# Interface mutations in a minibinder against a type III secretion chaperone

The target is a type III secretion system chaperone from *Terasakiella pusilla*.

Target sequence: MSQRNIDTVISELGRSIGLAELRLDDRNYCYLSFDSLGVNMELDSGEKEMTFYSALQQVSQAPSVETMTMLLNANFLGQHTGGKTLGYSVDDKIIALSQTFNIERINGTEFETLLSSFVDAAIYWRDVVEKSGNDNAAVSEMEPGFQGIRG

Starting binder sequence: GRIIEHYEPFKNKEEALKEIERLVKVYKEEAEEFEELEKEEDGLRILKVKFKDGTIYYIILYIDENGKLYQKVIPYNQ

Modelled complex:
Amino acid sequence: MSQRNIDTVISELGRSIGLAELRLDDRNYCYLSFDSLGVNMELDSGEKEMTFYSALQQVSQAPSVETMTMLLNANFLGQHTGGKTLGYSVDDKIIALSQTFNIERINGTEFETLLSSFVDAAIYWRDVVEKSGNDNAAVSEMEPGFQGIRG
Amino acid sequence: GRIIEHYEPFKNKEEALKEIERLVKVYKEEAEEFEELEKEEDGLRILKVKFKDGTIYYIILYIDENGKLYQKVIPYNQ
């Protein structure tokens, strides 16, 4: 089977950051941590789009109306997120940042730029969410694999 | 640089240990300069690797209690 463009891009990323043979697993998933900020990478079943997602905070109860309003305001037309999405999972009780993008013709430089931008945004929004008065443990060292986009 | 960590689950410790040995060999082959600082029977390996582009990393390989193989990359220079 021929190698997919994304496999080449992921391998190139690995070499640029000192990781040998970085790849997507059999479920088209990869996890990386950057200074204890976990980033999940998941390729869709059509192999056209990849989603980055990071847990920002695990909460003990639903966030306040004030926090929810802040998240919605940040998402409005992508104004404060640079086109990334803030979300809350009722089932997992996790506030998360995500970004979905087409990878069919992405090159290594573009991929690294998207990833770097995502990591910076995730660190920023984790700090913002933490200051909004939520009381649970920081998620930066949370094990990866909270519910993936596909299932 | 940032400290970067990756993991991959394996069916059992024996398979993870085989992958540790393979990865060490790959790092050694890719390196311009390679030094193994630590080796333990439980799979822990600590490497100092200089790649051809001049970047230097400490690479820590280990297996956790659940059979996950971790690669942790620490920039050598501050």
């Amino acid at each position: 089977m021929s190698q997919r463009n994304i496999d080449t891009v992921i391998s190139e990323l690995g070499r640029s950051i000192g990781l040998a043979e970085l790849r997507l697993d059999d479920r088209n998933y990869c996890y990386l941590s950057f200074d204890s900020l976990g980033v999940n990478m998941e390729l869709d079943s059509g192999e056209k789009e990849m989603t980055f997602y990071s847990a920002l905070q695990q909460v003990s109860q639903a966030p306040s109306v004030e926090t929810m309003t802040m998240l919605l305001n940040a998402n409005f037309l992508g104004q404060h997120t640079g086109g990334k999405t803030l979300g809350y999972s009722v089932d997992d009780k996790i506030i998360a940042l995500s970004q979905t993008f087409n990878i069919e013709r992405i090159n290594g430089t573009e991929f690294e730029t998207l990833l770097s931008s995502f990591v910076d945004a995730a660190i920023y929004w984790r700090d913002v969410v933490e200051k909004s008065g939520n009381d649970n443990a920081a998620v930066s060292e949370m094990e990866p694999g909270f519910q993936g986009i596909r299932g | 640089g940032r400290i970067i960590e990756h993991y991959e689950p394996f069916k059992n410790k024996e398979e993870a240990l085989k992958e540790i040995e393979r990865l060490v060999k790959v790092y050694k082959e890719e390196a311009e300069e390679f030094e193994e600082l630590e080796k333990e029977e439980d799979g822990l390996r600590i490497l100092k690797v200089k790649f051809k582009d001049g970047t230097i990393y400490y690479i820590i390989l280990y297996i956790d209690e659940n059979g996950k193989l971790y690669q942790k990359v620490i920039p050598y220079n501050q």

All structures and binding outcomes described here are computational predictions, not measurements.

## 1. E5N+Q71V

Relative to the starting design, the first incumbent, E5N+Q71V is predicted to make a much poorer binder. In the incumbent, E5 on the binder's first strand pairs backbone to backbone with target S33, and Q71 on its fifth strand rests against target L19. The mutant cannot be placed reliably on the target, and the effects of the two mutations cannot be separated.

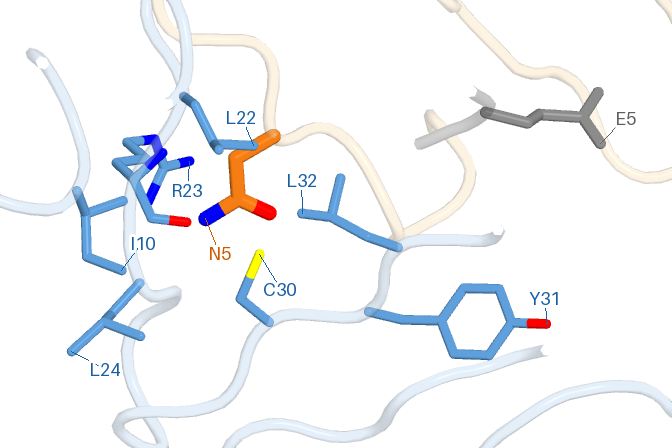
E5N overlaid on the incumbent's pose near target L22, Y31 and L32, with the old side chain gray, the new one orange and target residues blue. Throughout, dashed lines are the polar contacts of just the one model drawn; the discussion ignores those that don't recur across predictions.

## 2. I4E+H6F

The computed verdict on I4E+H6F is sharply worsened binding. Both first-strand positions normally meet hydrophobic surface: I4 lies against target I17 and F34, while H6 contacts target L19, L22 and L32 and hydrogen-bonds to the backbone of target Y31. No dependable binding mode emerges for the mutant. Burying a carboxylate at position 4 is a plausible cost, although H6F may also contribute.

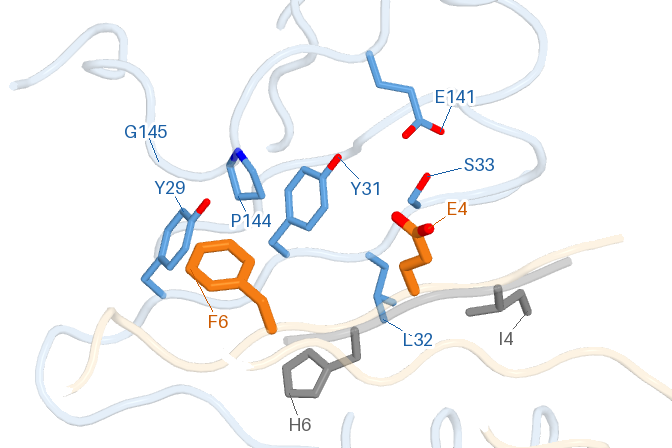
I4E+H6F, shown with target residues including Y31, L32, S33 and P144.

## 3. F51W+Y57W

The predicted affinity of the F51W+Y57W mutant decreases. Binder F51, on the third strand, packs against target G18. Binder Y57, on the fourth, covers target I17 and G18 and hydrogen-bonds to the backbone of target S16. In the mutant, W51 only grazes G18 and W57 only grazes I17, suggesting that the larger rings fit poorly where this target helix turns into a loop.

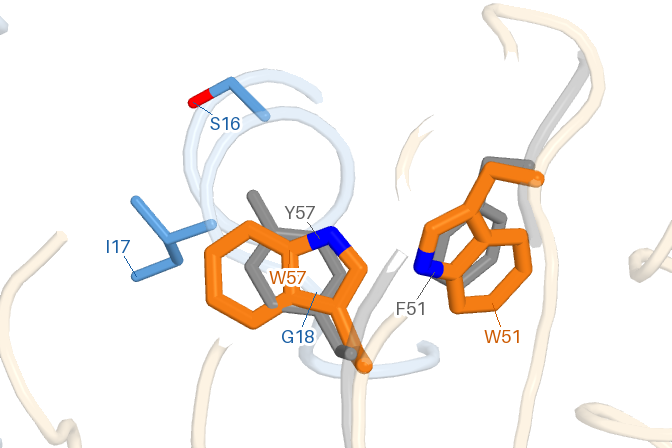
F51W+Y57W beside target S16, I17 and G18.

## 4. E5Q+E30V

The binder is altered by E5Q+E30V, and its modelled grip loosens greatly. Binder Q5 gives up the backbone pairing with target S33 and lies against target L19, L22 and L32. On the binder helix, V30 brushes target A20, whereas E30 has no stable partner.

The pose also moves. Binder R2 trades its salt bridges with target D35 and D120 for backbone bonding to D35, and binder I3 reaches target I17. This pattern suggests that the first strand slips out of register.

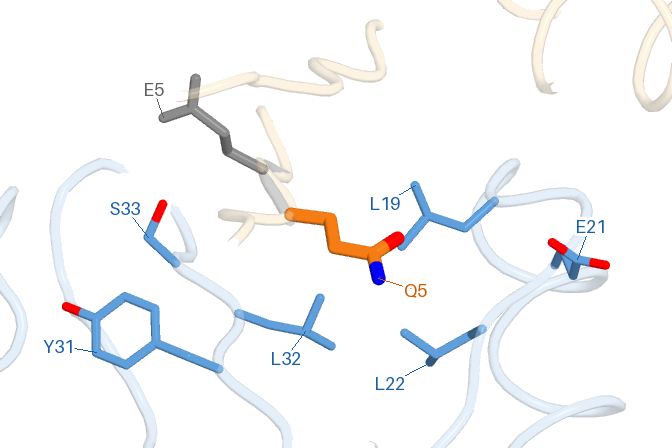
E5Q with target L19, L22, L32 and S33.

## 5. H6L+V26Y

Taken as a pair, H6L+V26Y appears to strongly disfavor binding in the prediction. Binder L6 keeps target L22 and L32 but loses target L19 and the hydrogen bond to target Y31. On the binder helix, Y26 adds target A20 to valine's contact with target E21.

Binder I4 gains packing with L19 and binder E5 a hydrogen bond to target S33, but the salt bridges from binder R2, E8 and R22 to target D35, R23 and E21, respectively, disappear. The new contacts apparently fail to offset the combined losses.

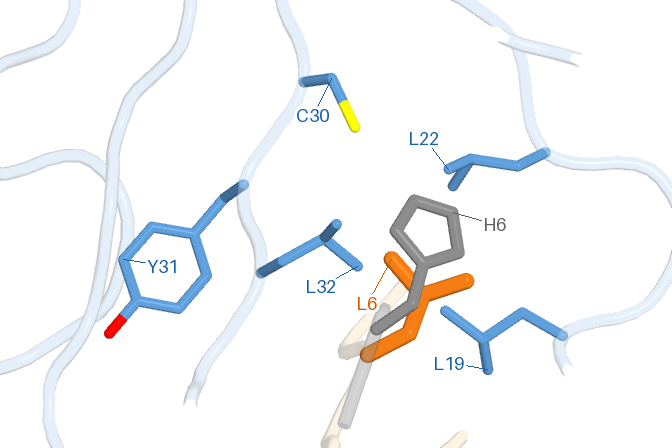
H6L with target L19, L22, Y31 and L32.

## 6. I3L+E5L

Compared with the incumbent, I3L+E5L is expected to give a far weaker binder. Binder I3, in the loop before the first strand, and E5 form main-chain hydrogen bonds with target D35 and S33. Leucine could in principle make the same bonds, so these contacts do not explain why the mutant has no well-defined placement.

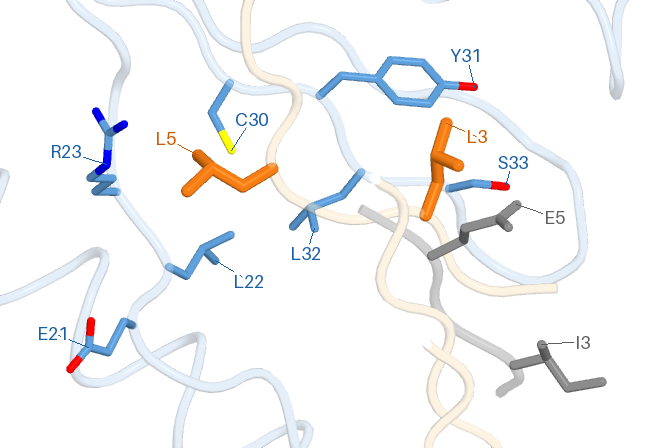
I3L+E5L overlaid on the incumbent's pose near target L22, Y31, L32 and S33.

## 7. I3R+Y7M

With I3R+Y7M in the binder, predicted binding worsens. Binder R3 preserves the backbone bonds to target D35. On the first strand, Y7 lies against target Y31 and P144, whereas M7 retains only P144, and binder H6 loses its hydrogen bond to Y31. Reduced packing against Y31 may matter, but neither mutation is tested alone.

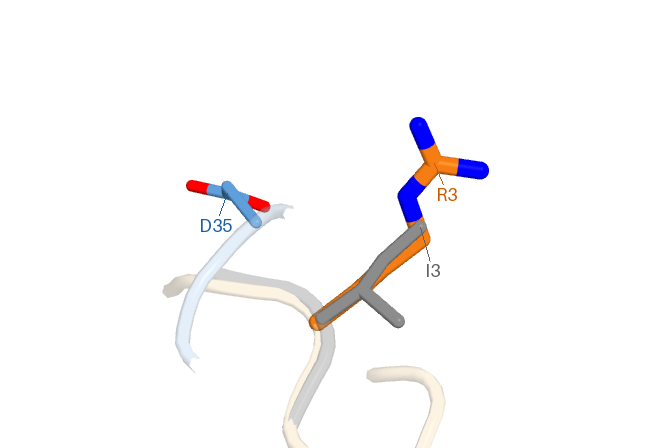
I3R beside target D35.

## 8. I3P+Y7I

The I3P+Y7I mutant's computed affinity falls. Binder P3 packs against target D35 but keeps only part of the backbone bonding there, consistent with proline's lack of an amide hydrogen. Binder I7 holds target Y31 and releases target P144. The salt bridge from binder R2 to D35 and the hydrogen bond from binder H6 to Y31 also lapse, so no single loss can be assigned as the cause.

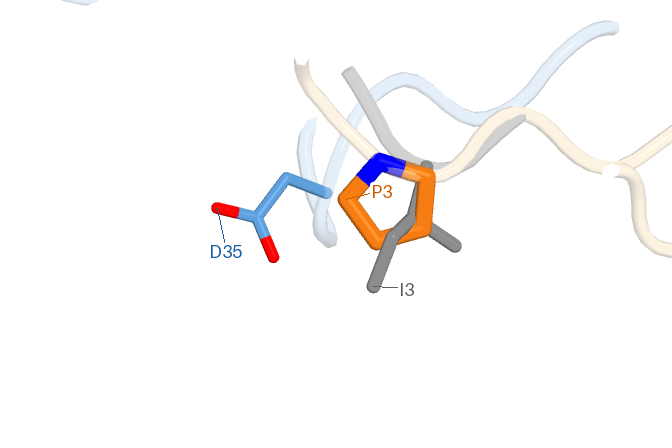
I3P beside target D35.

## 9. E5Q+Y27L

Introducing E5Q+Y27L greatly loosens the binder's predicted hold. In the incumbent, E5 pairs with target S33, while Y27 on the helix rests on target A20 and hydrogen-bonds to the target backbone at G18 and A20. Leucine has no hydroxyl for such bonds. That may help explain why the mutant's position is uncertain, though E5Q could also be responsible.

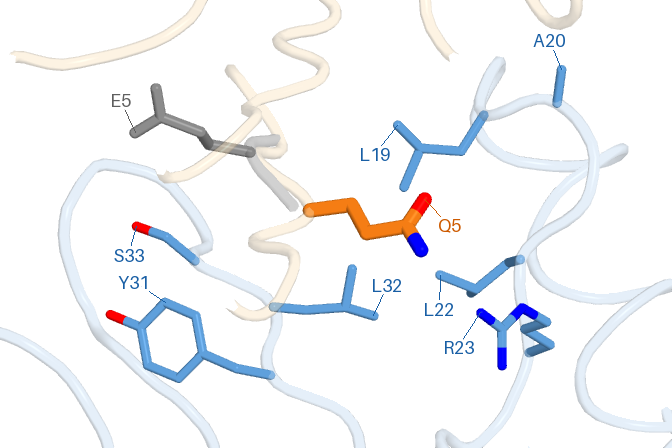
E5Q overlaid on the incumbent's pose near target L19, L22, L32 and S33.

## 10. E8W+Y27S

Considered together, the mutations E8W+Y27S appear highly unfavorable to modelled binding. E8W removes the first-strand charge that pairs with target R23. Y27S keeps a hydroxyl, but serine is probably too short to reach the backbone of target G18 and A20, and it has no ring for packing. The mutant yields no trustworthy complex in which to check either explanation.

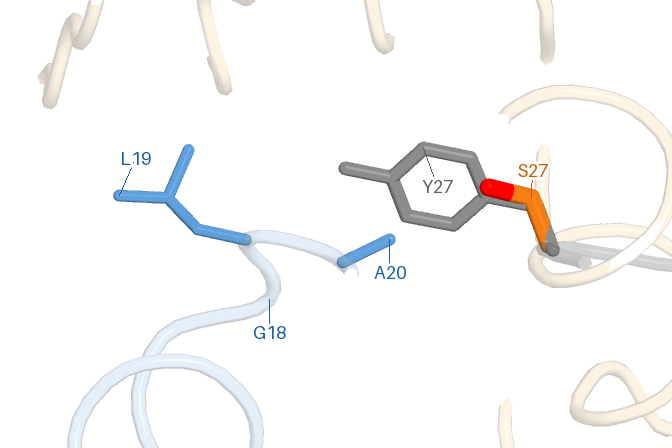
Y27S with target G18, L19 and A20.

## 11. R2Y+V26A

Relative to the incumbent, R2Y+V26A makes a better predicted binder, and the mutant becomes the new incumbent. In the binder's N-terminal loop, Y2 gives up arginine's salt bridges to target D35 and D120. It still packs against target F34 and D35, and it now reaches V119 and I123 on a target helix and hydrogen-bonds to D120. Tyrosine plausibly suits this site by covering hydrophobic surface while offering a polar group to the acid.

Binder A26 retains contact with target E21, against which binder R22 and L23 now also pack, perhaps because alanine leaves more room. Either mutation could supply the gain.

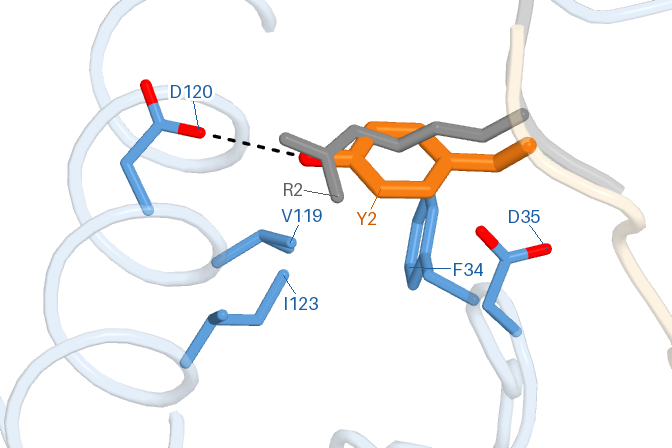
R2Y with target F34, D35, V119, D120 and I123.

## 12. I3T+Y7E

The computed verdict on I3T+Y7E is improved binding, and both mutations join R2Y+V26A in the incumbent. Binder T3 keeps the backbone bonds to target D35. Binder E7 stays against target Y31 but loses target P144, and binder H6 loses its hydrogen bond to Y31.

These contacts do not explain the gain. The H6 bond is also lost in mutants 7 and 8, so its absence alone is unlikely to account for their decline.

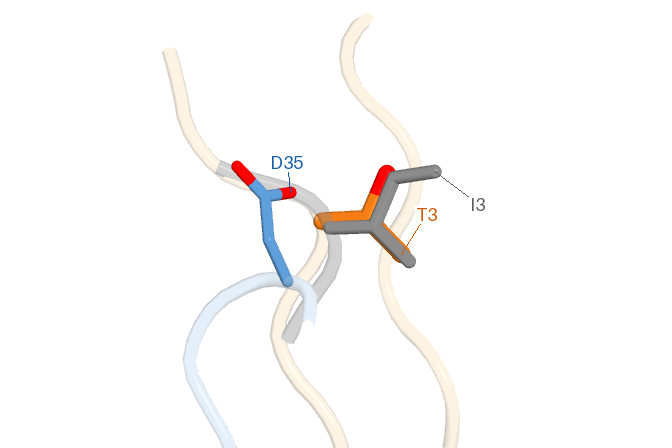
I3T beside target D35.

## 13. K13R+R22K

The expected affinity of the K13R+R22K mutant drops steeply. Both positions lie on the binder helix, and position 13 has no lasting target contact with either side chain. Binder R22 packs against target E21 and forms a salt bridge with it, despite the nearby positive charge of target R23. K22 holds no stable contact, and binder Y2 loses target I123. Lysine preserves the charge but apparently cannot replace arginine's reach and broad guanidinium group.

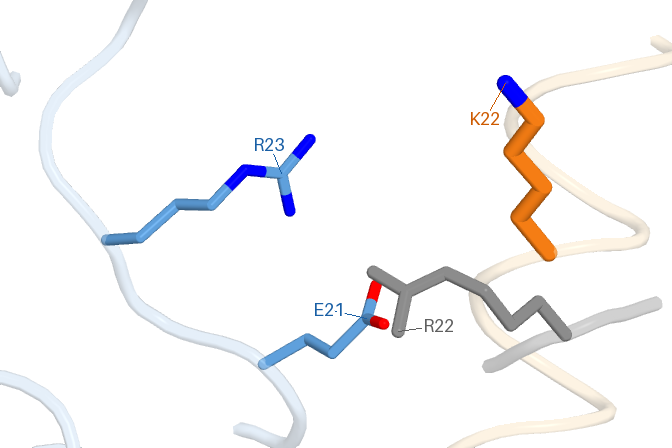
R22K with target E21 and R23.

## 14. R22K+K68R

When the binder is changed by R22K+K68R, its computed grip is severely weakened. Binder K22 only skims target E21, without arginine's salt bridge. Position 68, on the binder's fifth strand, has no persistent target contact before or after. A second large loss with a different partner mutation points to R22K as the likely cause.

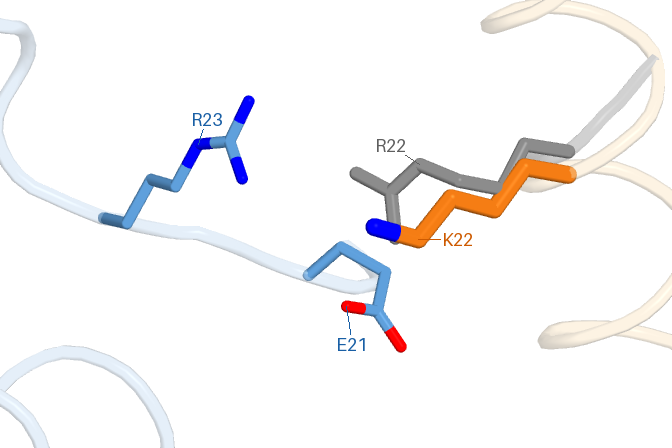
R22K beside target E21 and R23.

## 15. P9E+K68R

As a pair, P9E+K68R appears roughly neutral for predicted binding, and the incumbent is retained. Neither proline nor glutamate at first-strand position 9 engages the target steadily, while binder R68 gains only a glancing contact with target E143 and P144. Elsewhere, binder E7 picks up P144, binder L23 loses target A20, and binder E30 approaches the like charge of target E21. Tolerance of K68R here supports attributing the preceding loss to R22K.

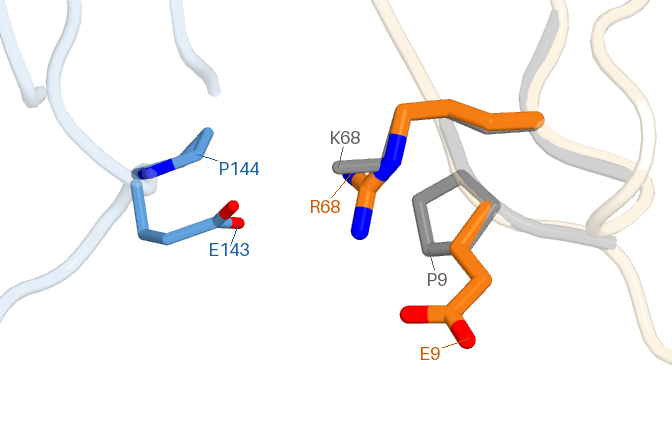
P9E+K68R with target E143 and P144.

## 16. R22K+Y57S

Against the incumbent, R22K+Y57S is predicted to produce a much poorer binder. It replaces both the arginine that bridges to target E21 and the ring that covers target I17 and G18. The mutant has no reliable bound arrangement. Because the other R22K mutants also fare badly, the separate cost of Y57S is unknown.

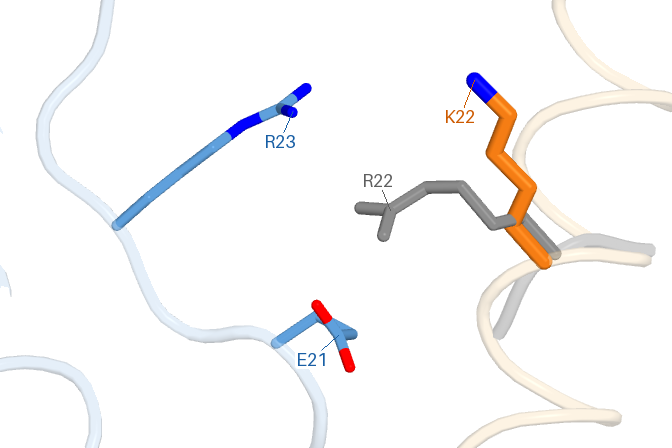
R22K overlaid on the incumbent's pose near target E21 and R23.

## Final design and target preferences

The best design is mutant 12, which carries R2Y+I3T+Y7E+V26A. It is predicted to bind far better than the starting design, with a confidently modelled interface.

Final binder sequence: GYTIEHEEPFKNKEEALKEIERLVKAYKEEAEEFEELEKEEDGLRILKVKFKDGTIYYIILYIDENGKLYQKVIPYNQ

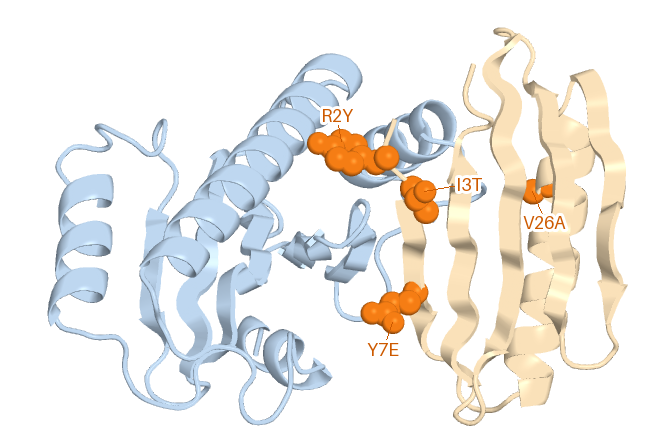
The final complex, with the target pale blue, the binder pale orange and the side chains changed by R2Y+I3T+Y7E+V26A as orange spheres.

Because every mutant carries paired changes, preferences at single positions are inferences. The predictions favor a binder whose backbone at positions 3 and 5 pairs with target D35 and S33. Alongside this pairing, hydrophobic binder I4 covers target I17 and F34, binder H6 sits against target L19, L22 and L32, and acidic binder E8 meets target R23. Tyrosine at binder position 2 extends the interface to target V119, D120 and I123, and polar T3 and E7 are favored in combination.

Around the target segment from I17 to E21, the predictions favor binder arginine at 22 for the salt bridge and a small residue at 26. They also favor keeping tyrosine at 27 for hydrogen bonds to the target backbone and at 57 for packing, with binder Q71 and V73 against target L19. Binder positions 9 and 68 appear tolerant.

The predictions argue most clearly against lysine at binder position 22 and against replacing E5, since every mutant with either change does much worse. They also disfavor the combinations that put a charge at 4, replace H6 or Y27, place proline or arginine at 3, or introduce tryptophan at 51 and 57.